# Editing a nanobody against a PAAR motif protein

A tyrosine in a loop of the target, a PAAR motif protein from Pseudomonadota, stood out at this site: all three CDRs of the starting nanobody met it. Every structure here was predicted and every outcome was computed from the modelled interface, so nothing was measured.

Target sequence: MHRPVIVLNDPTSHGGKVMTASSSMEIDGMPVALLHDLVSCPKHGPNKIIECDVGYQEGGRGVVVHYCKTECGAVVRATQTAVDF

Starting nanobody: QVQLVESGGGLVQAGGSLRLSCAASRRLSSNANMAWFRQAPGKEREFVAKINLYYGLTTYGDSVKGRFTISRDKGKNTVYLQMDSLKPEDTAVYYCAASESGKHEKRPSAFDYWGQGTQVTVSS

The predicted pose of the binder on its target:
């Protein structure tokens, strides 16, 4: 079982959300976020996701997964459920 | 090292549906991707759809998005391409391809293993 991926609009621990999901990949029709995609933050303003799975990348930017950190110290929380393939 | 065998091709009327299968001769690595490409006579090979086998992430070519669905059976070395709302311009040989890199790529050169292809013909 893997950590679930982060998609557009997934929440952050600071009350923000994932604002961009710049990959060409999707799950259940929702675009998947990559390293350096933006989150909103009520406290800190827009800032970047700074962690990813380096093991799967698009254009040198890894797929963002549950609990990856942002620049402002938040974590992103997945709404997707991990499934075995 | 890996043999890919496509099946499910055939003749279908416009507006119809068809389901292609691709079986791999062994389990691929967890970071593997499997994809469908197609080639009509006189045209370049075109990316159709891809699935990452670890996360289940999918990507579609612009011409098929919303009409085709790539999927995989849980625990099997087989991927499927469900083709709905078929058009005559979908007529082509469909190829299954696989890569065991950890990279999301849509170019044919990024894929190491290829099947022999299955013909799909959509009549008007």
């Amino acid at each position: 079982m893997h950590r679930p991926v982060i998609v557009l609009n997934d929440p952050t621990s600071h009350g923000g959300k994932v604002m961009t999901a710049s990959s060409s990949m999707e799950i259940d029709g929702m675009p998947v976020a990559l390293l350096h995609d933006l989150v909103s933050c009520p406290k800190h303003g827009p800032n970047k996701i700074i962690e990813c799975d380096v093991g799967y990348q698009e254009g040198g930017r890894g797929v963002v997964v549950h609990y990856c950190k942002t620049e402002c110290g938040a974590v992103v929380r997945a709404t997707q459920t991990a499934v075995d393939f | 090292q890996v043999q890919l065998v496509e099946s499910g091709g055939g003749l279908v009327q416009a507006g119809g549906s068809l389901r292609l299968s691709c079986a791999a001769s062994r389990r691929l690595s967890s970071n593997a991707n499997m994809a469908w490409f197609r080639q009509a006579p006189g045209k370049e090979r075109e990316f159709v759809a891809k699935i990452n086998l670890y996360y289940g992430l999918t990507t579609y070519g612009d011409s098929v998005k919303g009409r085709f669905t790539i999927s995989r059976d849980k625990g099997k070395n087989t991927v499927y391409l469900q083709m709905d709302s078929l058009k005559p311009e979908d007529t082509a040989v469909y190829y299954c391809a696989a890569s065991e890199s950890g990279k999301h790529e849509k170019r044919p050169s990024a894929f190491d293993y290829w099947g022999q292809g299955t013909q799909v013909t959509v009549s008007s």

Residues are numbered sequentially along each chain, not by an antibody scheme. That tyrosine was target Y56. Each step edited the binder template, meaning the best design so far, and was carried forward only if it scored higher.

## Step 1: Y55M

Y55M, in CDR2, scored below the template. The tyrosine had rested against target H2, V5, Y56 and V65 and hydrogen-bonded to D53. Methionine reached only V5 and Y56, suggesting that the broad ring, its hydroxyl or both mattered.

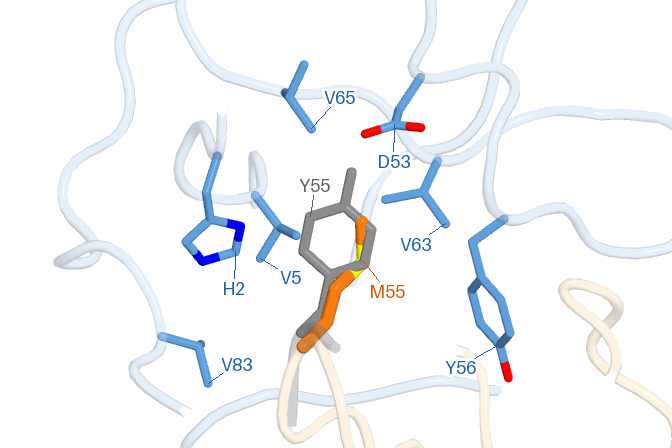
Y55M, with the old side chain gray, the new one orange and target residues, including H2, V5, D53 and Y56, blue. Each close-up shows one of several predicted models, with close polar atoms joined by dashes; only those that persist from model to model count as bonds in the text.

## Step 2: L57A

L57A, in CDR2, scored about level with the template and was not kept. Leucine had touched target V5, M25, I27, V32 and Y56, whereas alanine met only M25. Binder Y55 gained contact with target V63, but the contacts did not explain why so much packing was dispensable.

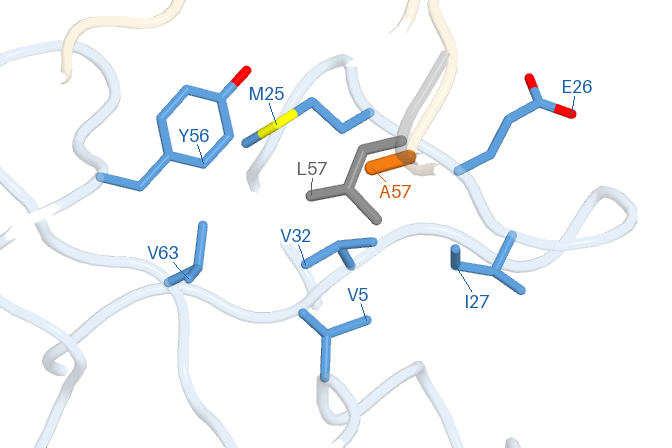
L57A among target V5, M25, I27, V32 and Y56.

## Step 3: Y54S+T58H

The CDR2 pair Y54S+T58H was expected to hurt. Serine still touched target H2, and histidine preserved the backbone hydrogen bond with target E26. With the same partners before and after, neither the cause nor the responsible edit was evident.

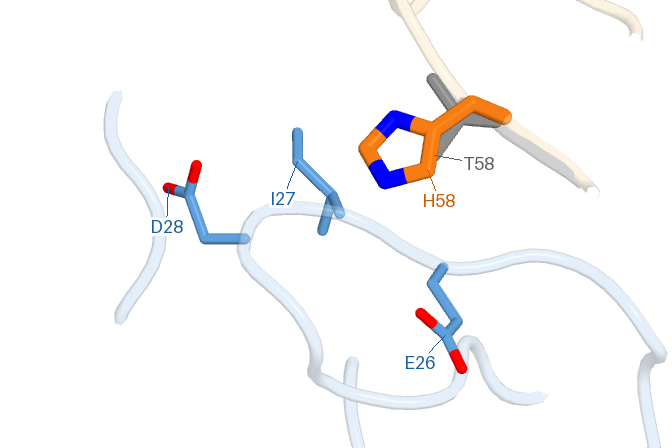
T58H beside target E26, I27 and D28.

## Step 4: N52P+Y54M

With N52P+Y54M in CDR2, the design scored far below the template. Binder N52 had lain against target Y56, and binder Y54 against target H2; afterwards the complex could not be modelled reliably. Proline may have distorted the loop, though its effect was not isolated.

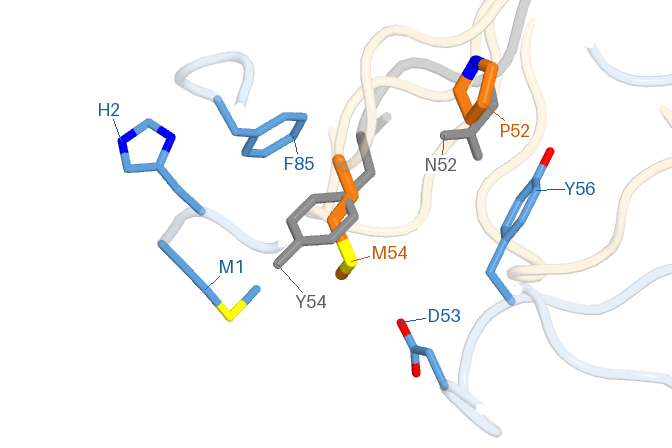
N52P+Y54M near target H2, D53, Y56 and F85.

## Step 5: Y55V

Y55V was expected to hurt badly. The predicted placement was too uncertain to assign new contacts. A short, branched valine probably could neither cover the surface around target V5 and V65 nor replace the bond to D53, consistent with the milder loss from the longer methionine.

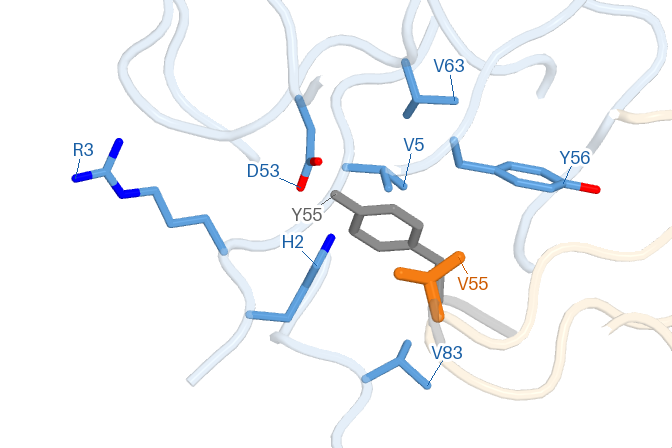
Y55V with target H2, V5, D53 and Y56.

## Step 6: G56H+L57S

G56H+L57S, both in CDR2, scored below the template. Glycine had only grazed target E26 and F85, and histidine now leaned on V83. Serine retained target M25 and I27 but lost V5, V32 and Y56, while binder Y55 picked up target V63. Since alanine had been tolerated at binder position 57, polarity there or bulk at 56 seemed likelier causes than shortening the leucine.

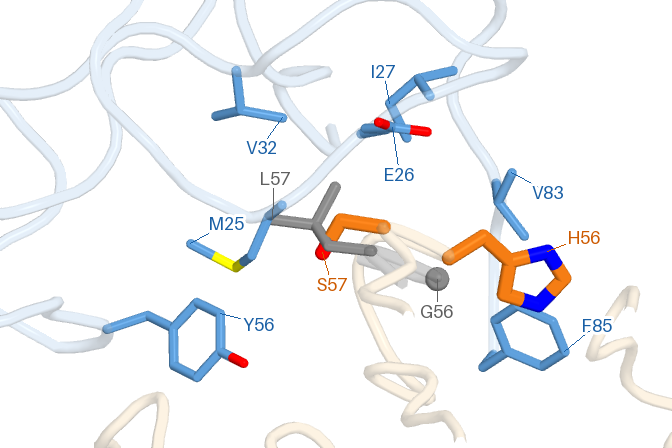
G56H+L57S near target M25, E26, I27, V83 and F85.

## Step 7: Y54R+H104N

Y54R+H104N made little difference, and the template stayed. Arginine kept contact with target H2 and added a salt bridge to D53. In CDR3, asparagine preserved the histidine's contacts with target S24, M25, Y56, Q57 and E58 and added a hydrogen bond to E58. The new polar bonds may only have repaid the cost of shedding water, or the edits may have offset each other.

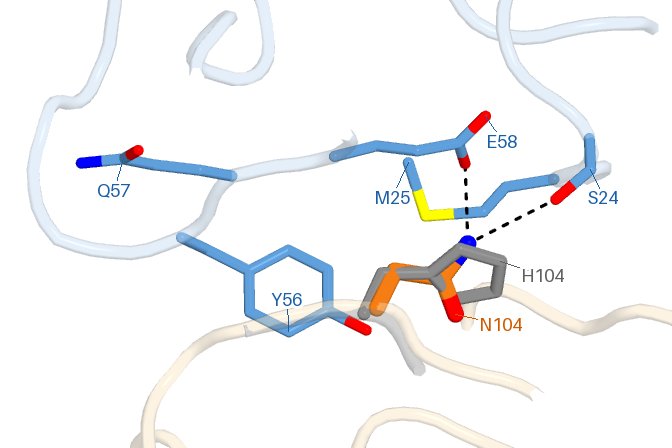
H104N beside target S24, M25, Y56, Q57 and E58.

## Step 8: G102S

G102S, in CDR3, was expected neither to help nor to hurt, and was set aside. The backbone hydrogen bond with target Q57 survived, and the small side chain found no new partner.

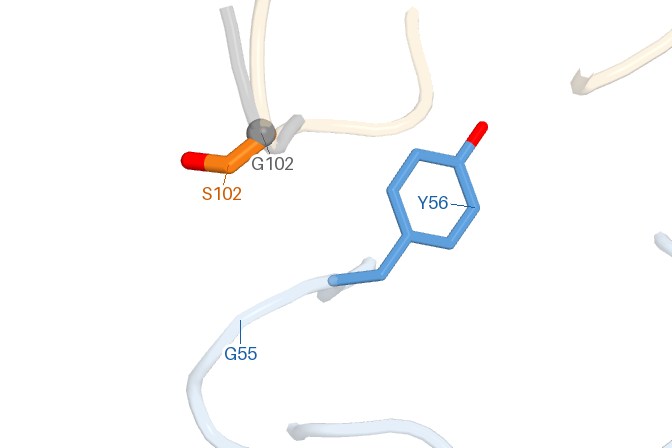
G102S next to target G55 and Y56.

## Step 9: N52S

N52S scored above the template and was carried forward. Serine touched target Y56 as asparagine had, but neighbouring contacts shifted. Binder Y54 gained a hydrogen bond to target H2, binder Y55 traded target H2 and Y56 for V63, and binder T59 stopped packing against target S24. The benefit may have come from this resettling of CDR2.

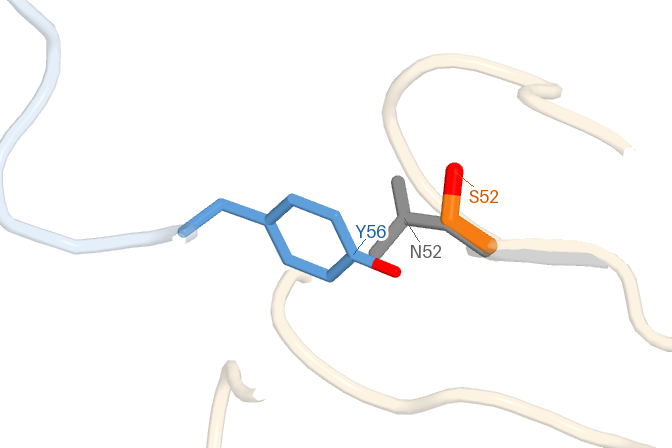
N52S against target Y56.

## Step 10: S52Y

S52Y scored on a par with the new template, so serine remained. The ring also met target Y56, which gained packing from binder L57 and a hydrogen bond from binder H104 but lost packing from binder N33. Binder T59 regained packing with target S24, while binder N31 lost its bond to target G55 and binder L57 left target I27. These gains and losses plausibly cancelled.

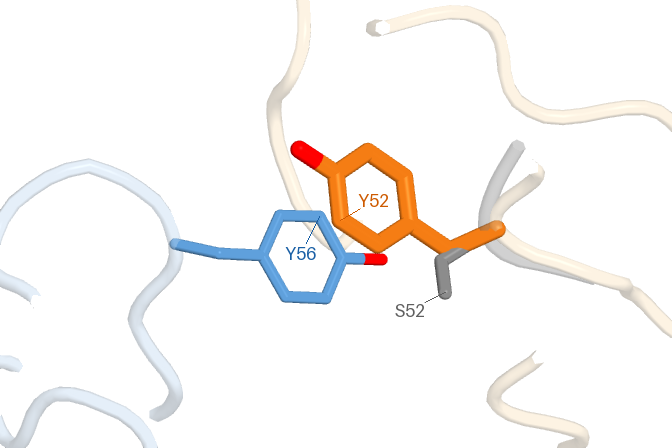
S52Y against target Y56.

## Step 11: G56D

G56D scored far below the template. Like glycine, aspartate only brushed target E26 and I27, now along with V83. Among other shifts, binder S30 reached target F85 and binder N31 lost its hydrogen bond to target G55. An unpaired negative charge between a glutamate and hydrophobic side chains was a likely liability, and the loop may also have needed glycine's flexibility.

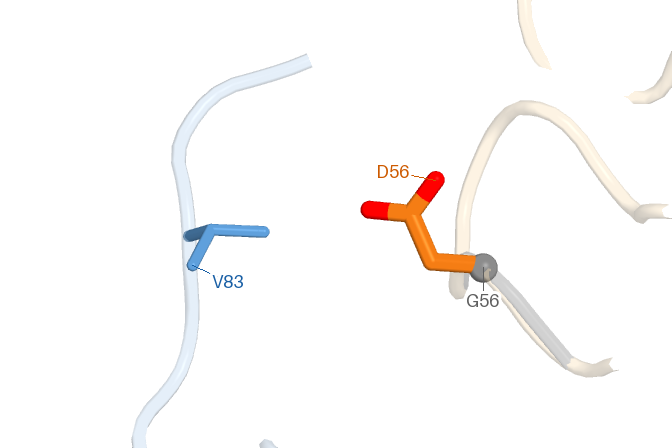
G56D near target V83.

## Step 12: T59R

T59R, in CDR2, was expected to hurt. Threonine had hydrogen-bonded to the backbone of target S24. Arginine both bonded to and lay against S24, and binder Y55 and L57 gained packing with target Y56. These richer contacts did not account for the decline.

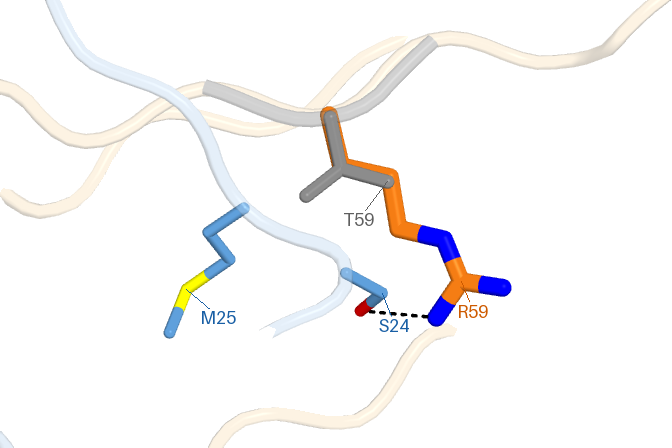
T59R beside target S24 and M25.

## Step 13: Y54R

On its own, Y54R scored below the template. Arginine again formed a salt bridge with target D53 and touched H2, though the hydrogen bond to H2 now involved backbone. Binder Y55 moved from target V63 back to H2 and Y56. As in step 7, the salt bridge brought no net gain, perhaps because binder Y55 already gave D53 a partner.

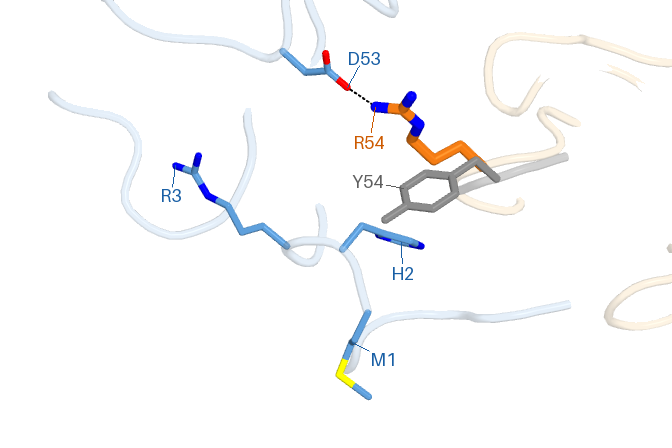
Y54R with target M1, H2, R3 and D53.

## Step 14: T58Y

T58Y was expected to help, and it joined the template. The backbone hydrogen bond with target E26 held, while tyrosine added packing against E26 and I27 and a hydrogen bond to the backbone of G29. That apparently outweighed the contacts lost between binder Y55 and target V63 and between framework R72 and target F85. Histidine had made none of these additions in step 3, suggesting that tyrosine's longer reach mattered.

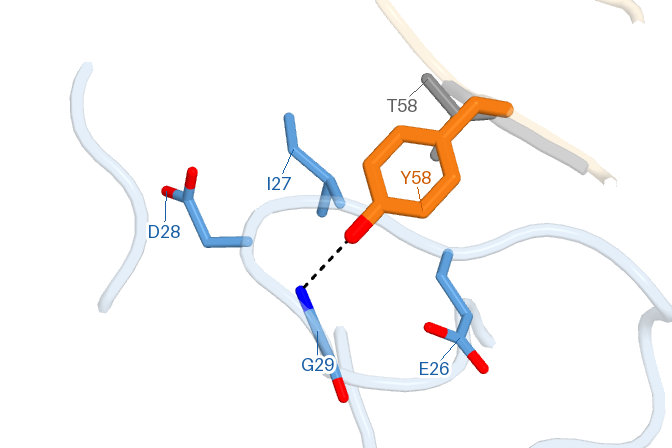
T58Y alongside target E26, I27, D28 and G29.

## Step 15: K103H

K103H, in CDR3, scored much like the template and was not adopted. Both side chains rested on target Q57, a contact that did not seem to need lysine's charge.

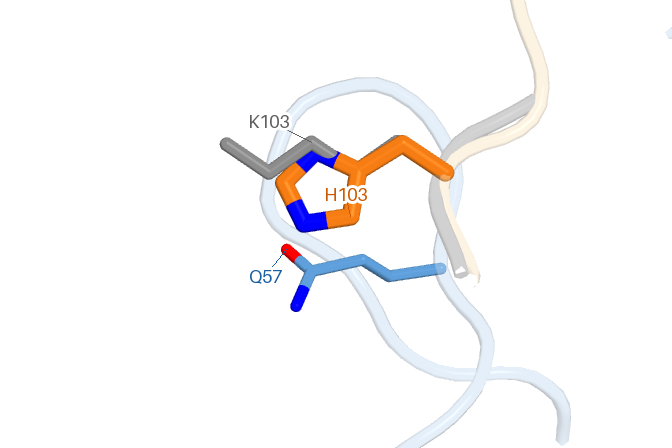
K103H beside target Q57.

## Step 16: G102L

With G102L, the design scored far below the template. Leucine pressed against target G55 and Y56, and the backbone bond with Q57 disappeared. Binder N31 lost its bond to target G55, and binder N33 lost both bonding and packing with target Y56. New contacts from binder I51, S52 and Y54 did not compensate. Since serine had been tolerated, leucine's bulk probably displaced the polar network.

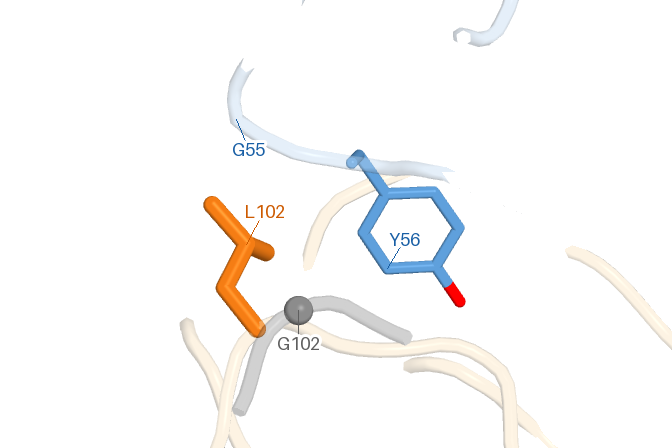
G102L next to target G55 and Y56.

## Step 17: S52V+Y54L

S52V+Y54L scored above the template, and both edits were kept. Valine stayed against target Y56, and leucine retained packing with target H2 and F85 without the hydrogen bond to H2. Binder S30 reached target F85. Binder H104 gained packing and a backbone hydrogen bond with target Y56, as binder L57 left that residue. The aliphatic pair may have seated the loops better, but neither edit could be credited alone.

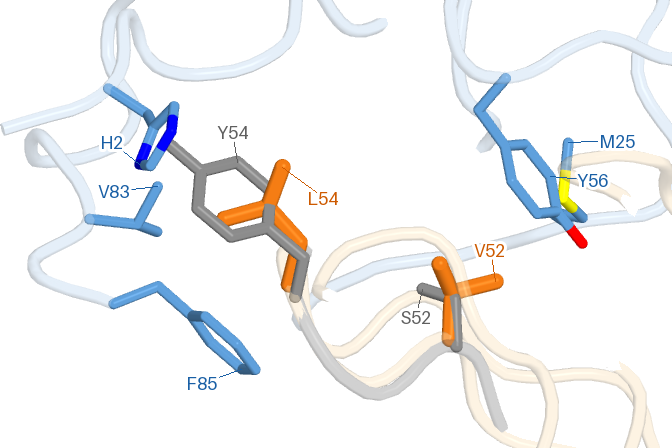
S52V+Y54L among target H2, M25, Y56, V83 and F85.

## The resulting design

The best design carried N52V+Y54L+T58Y relative to the start. It scored far above the starting nanobody, and its interface was predicted with confidence.

Final sequence: QVQLVESGGGLVQAGGSLRLSCAASRRLSSNANMAWFRQAPGKEREFVAKIVLLYGLYTYGDSVKGRFTISRDKGKNTVYLQMDSLKPEDTAVYYCAASESGKHEKRPSAFDYWGQGTQVTVSS

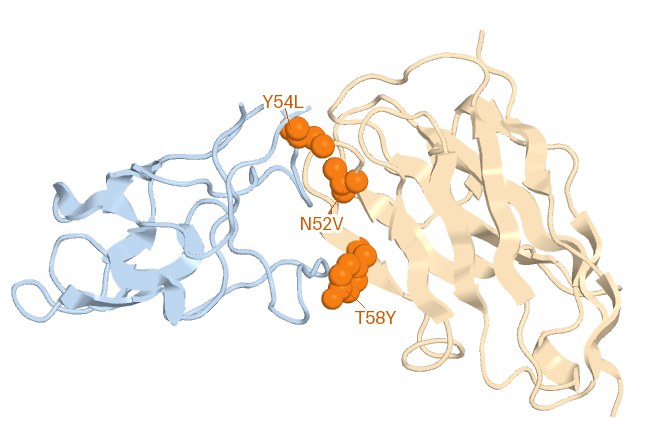
The final complex, with the target pale blue, the binder pale orange and side chains that differ from the start as orange spheres.

## What this target wants from a binder

The predictions favored surrounding target Y56 with hydrogen bonds from binder N33, K50 and H104 and packing from V52. Next to it, binder N31 bonded to the backbone of target G55, and binder G102 and H104 to that of target Q57. Binder position 102 needed to stay small, while 103 accepted lysine or histidine.

In CDR2, they favored tyrosines that both packed and hydrogen-bonded: Y55 at target V5, V65 and D53, and Y58 at target E26, I27 and G29. Serine beat asparagine at binder position 52, and valine there did better still when paired with leucine at 54. Binder L57 covered a hydrophobic patch, although alanine was tolerated. Binder T59 bonded to target S24, and framework K65 formed a salt bridge with target E26.

In the binder, the predictions argued against methionine or valine at 55, aspartate at 56, arginine at 54 or 59 and leucine at 102. Proline at 52, histidine at 56 and serine at 57 were also suspect, though tried only in pairs. Added contacts alone were a poor guide; the favored designs refined CDR2 while preserving the hydrogen bonds around target G55, Y56 and Q57.